# Substitutions in a minibinder against a bacterial polyketide cyclase / dehydrase and lipid transport protein

Target, a bacterial polyketide cyclase / dehydrase and lipid transport protein or one domain of it: MSKQLSAHVGIAATPERVWEVLTDLAAYPEWNPFIVRAEGAVGPGRRLTLTMQPVGGRAMTMRPRLIEVDAGRVLRWRGRLVMPGLMDAEHTFALQPQAGGTRLVQSETFRGILVPFVAASLDRSTLPAFAAMNEALKRRAEEPARTGAVAAGGTGSGTP

Starting binder: DESKMNMISRLRKVLRPLRRLYRRKKAEADDDDDDEEEELADMEQLIGFLEDILEAEEAEARR

All structures and outcomes below are computational predictions, and none has been tested experimentally.

## 1. p.Arg10Tyr

The reference, meaning the best design so far, is initially the starting binder. Its Arg10, in helix 1, rests against target Phe117. For p.Arg10Tyr, the prediction is weaker binding. The variant cannot be placed reliably, so its contacts offer no explanation.

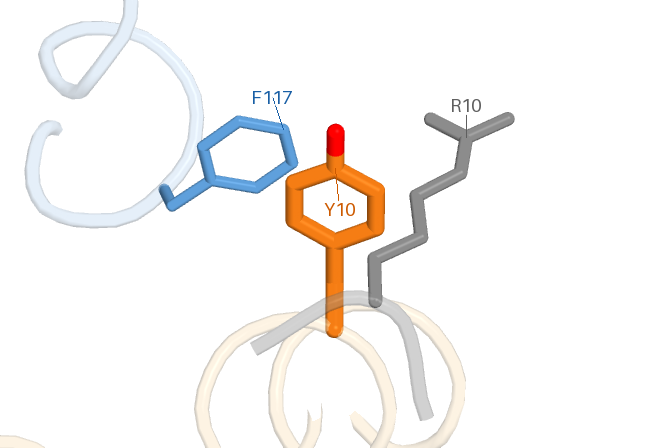
Binder p.Arg10Tyr and target Phe117, with the old side chain in gray, the new one in orange and the target in blue. These views use one predicted model apiece and draw its polar contacts as dashes; the discussion ignores those that don't recur across predictions.

## 2. p.Leu11Ala

Binder Leu11, also in helix 1, contacts target Phe117. Compared with the reference, the p.Leu11Ala variant is predicted to bind less well. Ala11 makes no consistent contact, and binder Ile53 loses target Ser121. A methyl group is probably too short to cover the phenyl ring as leucine does.

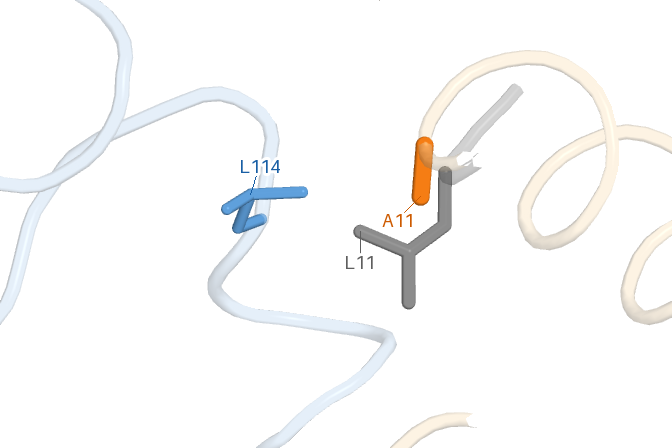
Binder p.Leu11Ala and target Leu114, with the old binder superposed on the new pose.

## 3. p.Gly48Trp

Binder Gly48, in helix 2, forms a backbone hydrogen bond with target Arg58. The computed affinity of the p.Gly48Trp variant comes out far behind the reference. No dependable binding pose emerges. An indole may be too bulky where the helix approaches Arg58 so closely.

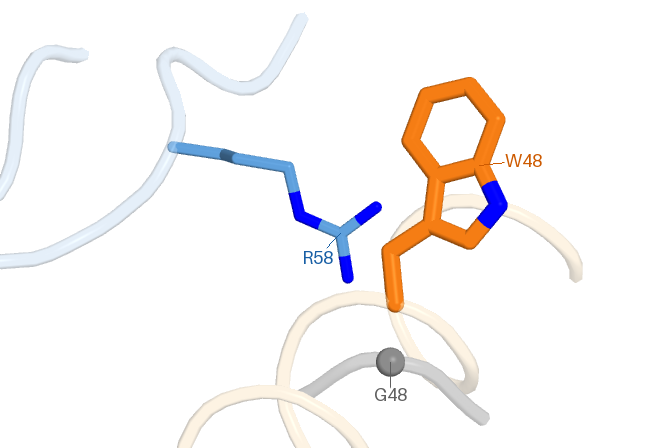
Binder p.Gly48Trp and target Arg58.

## 4. p.Phe49Leu and p.Ile53Trp

In binder helix 2, Phe49 lies against target Met60 and Val118, and Ile53 against target Val118 and Ser121. When p.Phe49Leu and p.Ile53Trp are introduced, predicted affinity falls. The pose is uncertain. Reduced hydrophobic coverage at 49 or crowding at 53 could be responsible, but the effects cannot be separated.

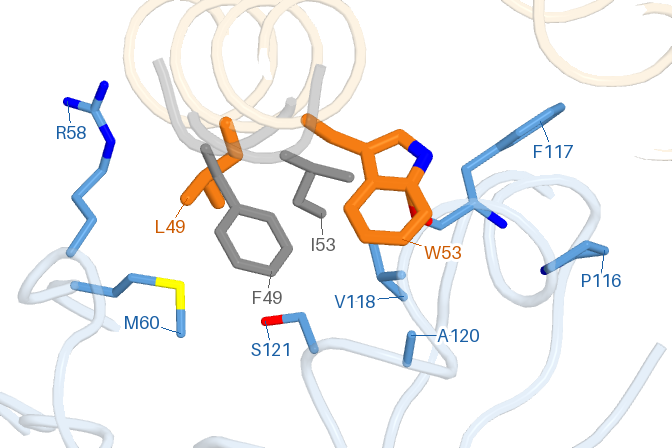
Binder p.Phe49Leu and p.Ile53Trp, with target residues including Met60, Phe117, Val118 and Ser121.

## 5. p.Arg10His and p.Leu46Ala

Binder Arg10 contacts target Phe117, while Leu46 in helix 2 meets target Leu81, Val82 and Leu114. The variant with p.Arg10His and p.Leu46Ala loses predicted affinity. His10 retains Phe117, but Ala46 reaches only Leu81. Binder Val14 shifts from target Phe117 to Leu114, and binder Phe49 loses target Val118. Hydrophobic packing appears looser, although neither substitution can be blamed individually.

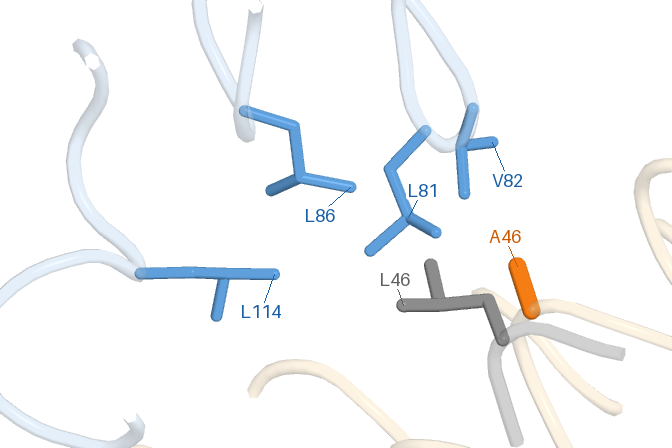
Binder p.Leu46Ala, with target Leu81, Val82, Leu86 and Leu114.

## 6. p.Glu38Gln and p.Gly48Ala

Binder Glu38, in helix 2, lies along target Arg63 and forms a salt bridge with it; the backbone of binder Gly48 hydrogen-bonds to target Arg58. For p.Glu38Gln with p.Gly48Ala, the prediction is stronger binding, and this design becomes the reference.

Gln38 still touches Arg63, but the salt bridges from binder positions 38 and 42 are gone. Ala48 rests against Arg58 in place of the hydrogen bond. Alanine may stabilize the helix and add contact without crowding, though its contribution is not isolated.

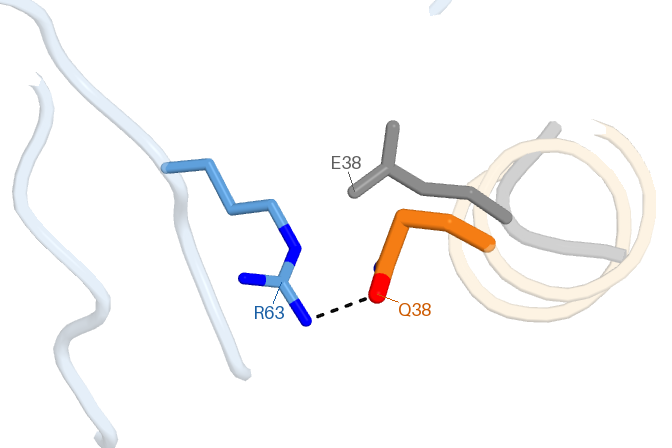
Binder p.Glu38Gln and target Arg63.

## 7. p.Glu39Tyr and p.Phe49Trp

Binder Glu39, in helix 2, has no persistent target contact, whereas Phe49 touches target Met60 and Val118. Compared with the reference, the variant with p.Glu39Tyr and p.Phe49Trp is predicted to bind better. Both substitutions are carried forward.

Tyr39 gains target Val82. Trp49 keeps Met60 and Val118, extends to target Met87 and Leu122, and hydrogen-bonds to target Ser121. The indole plausibly fills this hydrophobic site more completely while offering an NH donor that phenylalanine lacks. Either substitution, or both, could account for the gain.

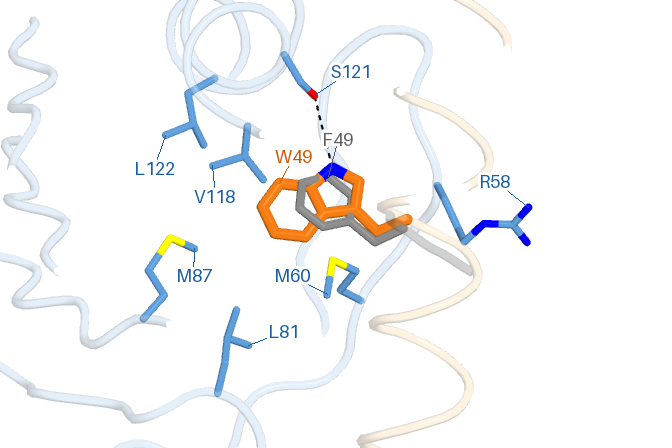
Binder p.Phe49Trp, with target residues including Met60, Met87, Val118, Ser121 and Leu122.

## 8. p.Met43Phe and p.Leu46Ala

In helix 2 of the reference, Met43 contacts target Val82, and Leu46 contacts target Val82 and Leu114. With p.Met43Phe and p.Leu46Ala, computed affinity comes out about even, and the reference is retained.

Phe43 keeps Val82, while Ala46 touches target Leu81 instead of its former partners. Binder Leu18 gains target Leu86, and binder Trp49 loses target Leu122. The larger residue at 43 may offset the smaller one at 46. Leu46 is thus replaceable in this setting, which further cautions against attributing design 5 to p.Leu46Ala alone.

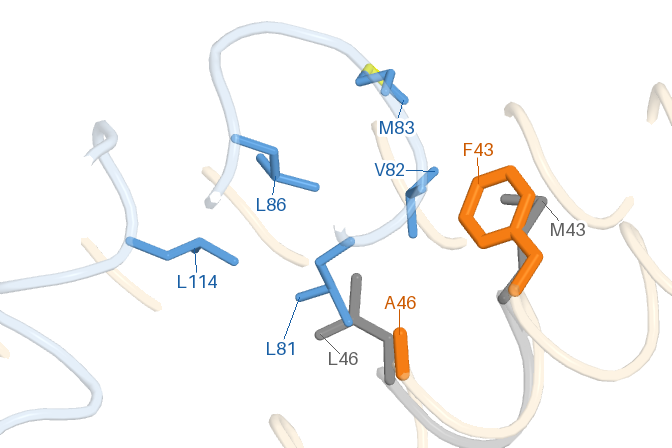
Binder p.Met43Phe and p.Leu46Ala, with target Leu81, Val82, Met83, Leu86 and Leu114.

## 9. p.Leu46Lys and p.Trp49Met

Binder Leu46 sits against target Val82 and Leu114. Binder Trp49 contacts target Met60, Met87, Val118 and Leu122 and hydrogen-bonds to Ser121. When p.Leu46Lys and p.Trp49Met are introduced, predicted affinity falls sharply. The complex is not modelled reliably. Lysine would bring a charge into nonpolar surroundings, and methionine lacks the indole's breadth and donor group; either could be costly.

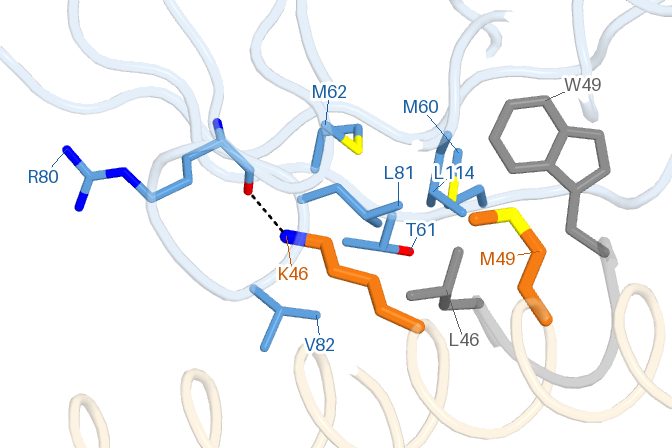
Binder p.Leu46Lys and p.Trp49Met, with target residues including Met60, Leu81, Val82 and Leu114.

## 10. p.Gln45Ser and p.Trp49Ala

Binder Gln45, in helix 2, lies against target Met60 and Thr61 and hydrogen-bonds to the Thr61 backbone. Binder Trp49 occupies the adjacent site between target Met60 and Val118. The variant with p.Gln45Ser and p.Trp49Ala loses much of its predicted affinity. Its placement is uncertain. Shortening both side chains probably removes polar and hydrophobic anchoring together.

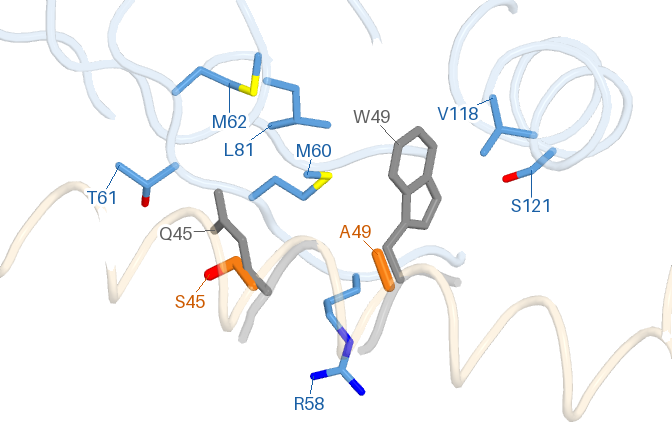
Binder p.Gln45Ser and p.Trp49Ala, with target residues including Met60, Thr61, Val118 and Ser121.

## 11. p.Asp42Arg

In the reference, Asp42 of helix 2 only grazes target Thr61 and Val82. For p.Asp42Arg, the prediction is weaker binding. Arg42 retains marginal contact with Val82, and binder Gln38 loses target Arg63. Replacing a negative charge with a positive one near Arg63 may disfavor that arginine's position against the binder.

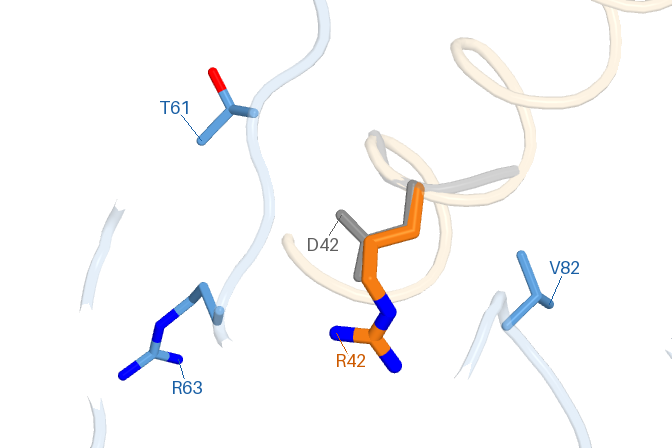
Binder p.Asp42Arg, with target Thr61, Arg63 and Val82.

## 12. p.Gln45Asn

Binder Gln45 contacts target Met60 and Thr61, with a hydrogen bond to the latter's backbone. Compared with the reference, the p.Gln45Asn variant is predicted to bind less well. Asn45 preserves the hydrogen bond and the Met60 contact but no longer packs against Thr61, and binder Leu46 loses target Val82. Being a methylene shorter, asparagine may reach the strand only at the expense of nearby packing.

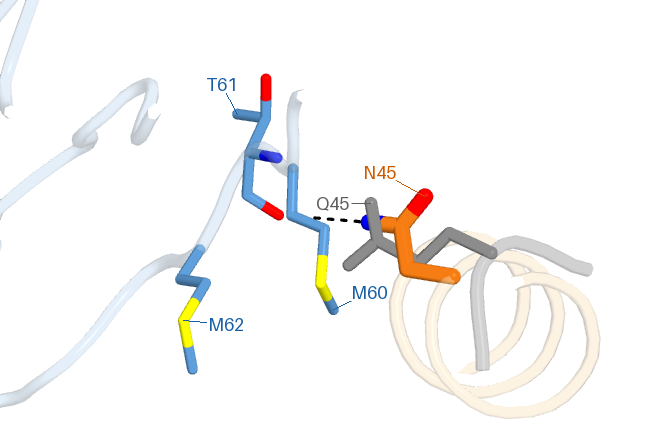
Binder p.Gln45Asn, with target Met60, Thr61 and Met62.

## 13. p.Leu18Trp and p.Ala48Tyr

Binder Leu18, in helix 1, brushes target Met83, and binder Ala48 rests against target Arg58. With p.Leu18Trp and p.Ala48Tyr, computed affinity comes out far behind the reference. Trp18 contacts target Leu86 and Tyr48 keeps Arg58, so the contacts do not explain the loss. Together with design 3, the result suggests that large rings fit poorly at 48, although Trp18 may contribute.

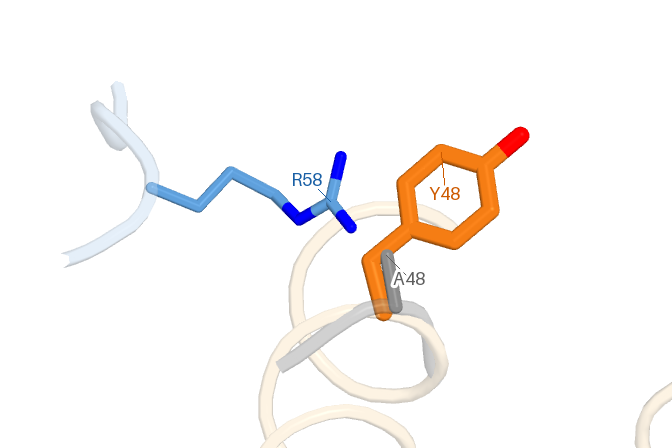
Binder p.Ala48Tyr and target Arg58.

## 14. p.Gln45Gly

Binder Gln45 lies across target Met60 and Thr61 and bonds to the strand backbone. When p.Gln45Gly is introduced, predicted affinity falls steeply. Gly45 has only slight contact with Met60, and the hydrogen bond is absent. Glycine may also weaken the helix. The milder loss with asparagine suggests that both the amide and its reach matter.

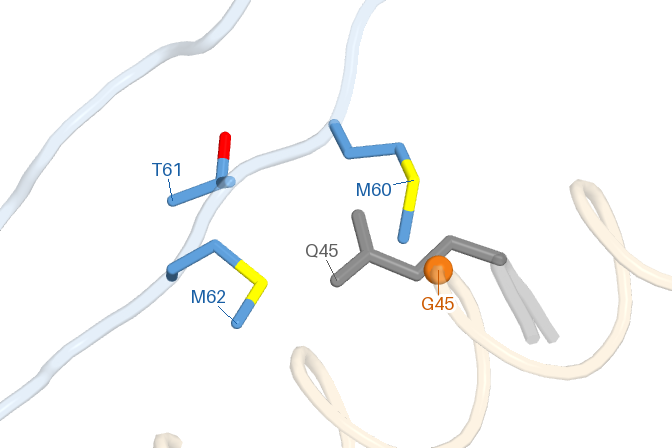
Binder p.Gln45Gly, with target Met60, Thr61 and Met62.

## 15. p.Gln38Arg and p.Glu60Arg

Binder Gln38 contacts target Arg63, and binder Glu60, toward the end of helix 2, skims target Arg124. The variant with p.Gln38Arg and p.Glu60Arg roughly keeps its predicted affinity and is not adopted. Arg38 remains against Arg63, and Arg60 lies near Arg124. These like-charge pairings may be tolerated because flexible side chains at the interface margin can stay solvated.

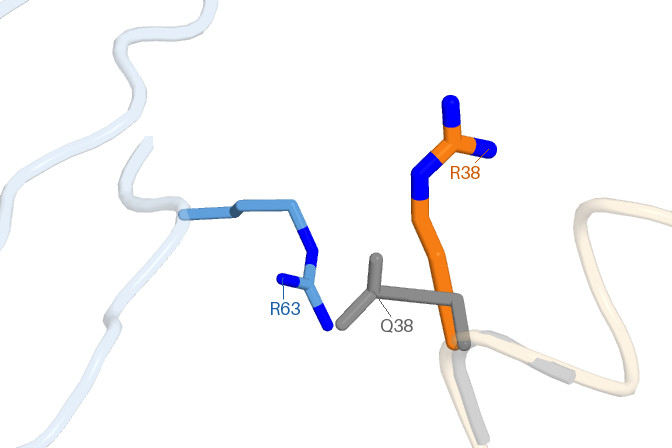
Binder p.Gln38Arg and target Arg63.

## 16. p.Asp52Tyr

Binder Asp52, in helix 2, forms a salt bridge with target Arg58. For p.Asp52Tyr, the prediction is much weaker binding. No trustworthy pose is obtained. Tyrosine removes the negative charge and adds bulk, so a lost ion pair, crowding or both are plausible causes.

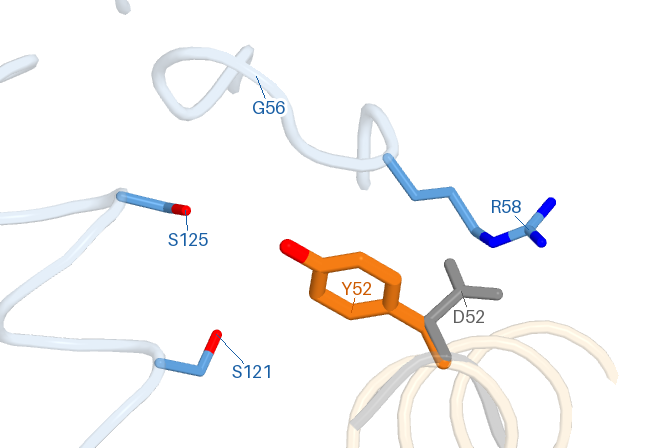
Binder p.Asp52Tyr laid onto the earlier design's pose, with target Gly56, Arg58, Ser121 and Ser125.

## 17. p.Met7Phe

In the reference, Met7 of helix 1 contacts target Pro116 and Phe117. The p.Met7Phe variant is predicted to bind better and becomes the new reference. Phe7 keeps Phe117 but loses Pro116. The gain may therefore reflect the quality of the contact, with a rigid aromatic ring fitting against Phe117 better than flexible methionine.

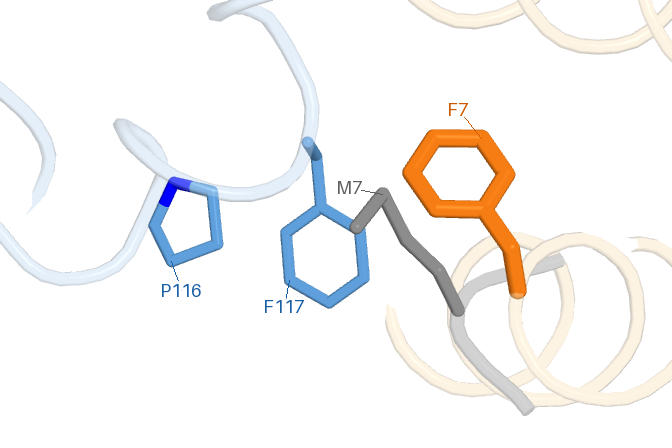
Binder p.Met7Phe, with target Pro116 and Phe117.

## 18. p.Gln38Met

Binder Gln38 lies against target Arg63. The computed affinity of the p.Gln38Met variant comes out about even with the reference, which is retained. Met38 keeps the contact and forms a hydrogen bond to Arg63 through its backbone. As with arginine here, the result suggests that this position accepts long side chains of varied chemistry.

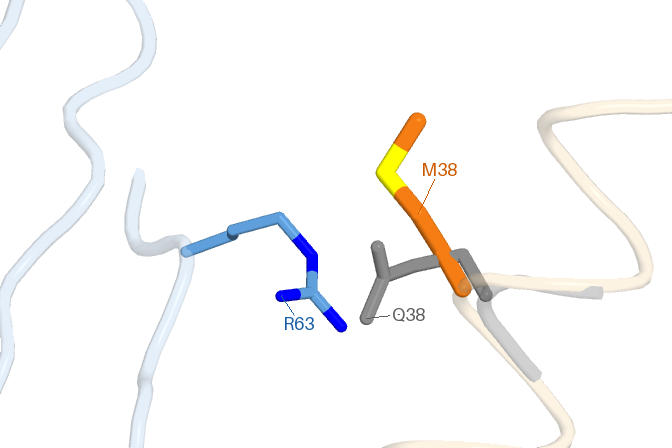
Binder p.Gln38Met and target Arg63.

## Final design and target preferences

The best design overall is design 17, which carries p.Met7Phe, p.Glu38Gln, p.Glu39Tyr, p.Gly48Ala and p.Phe49Trp and is predicted to bind far better than the starting binder. Its interface is modelled with confidence.

Final binder: DESKMNFISRLRKVLRPLRRLYRRKKAEADDDDDDEEQYLADMEQLIAWLEDILEAEEAEARR

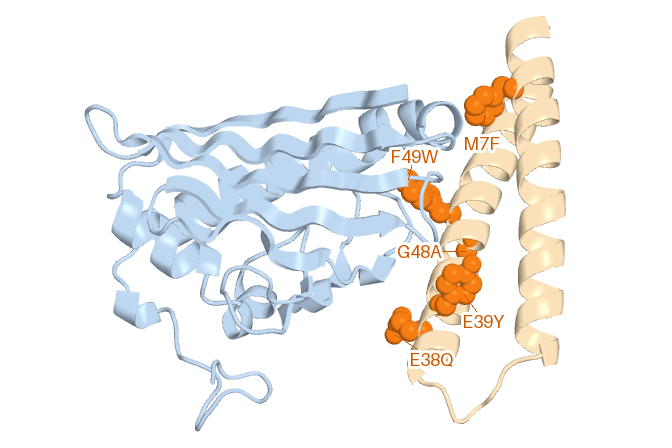
The final complex, with the target in pale blue, the binder in pale orange and side chains that differ from the start as orange spheres.

The predictions favor hydrophobic coverage from both helices. Binder Phe7, Arg10, Leu11 and Val14 gather around target Phe117, with an aromatic ring preferred at 7 and leucine over alanine at 11. Binder Trp49 spans target Met60, Met87, Val118 and Leu122 and hydrogen-bonds to Ser121, with binder Ile53 alongside. Binder Tyr39, Met43 and Leu46 cover target Val82, and Leu46 also reaches Leu81 and Leu114. The evidence for 39, 43, 46, 49 and 53 comes only from paired substitutions.

Among polar contacts, the predictions favor glutamine at binder 45 for the target Thr61 backbone and aspartate at 52 for target Arg58, with a small residue at 48 beside that arginine. Aspartate is preferred to arginine at binder 42, where the salt bridge to target Arg63 is present again in the final model. Position 38 is permissive.

The predictions disfavor shortening binder residue 11 or 45, tyrosine at 10 or 52, large rings at 48 and a positive charge at 42. On the weaker evidence of paired substitutions, they also argue against lysine at 46, tryptophan at 53 and smaller, nonaromatic residues at 49.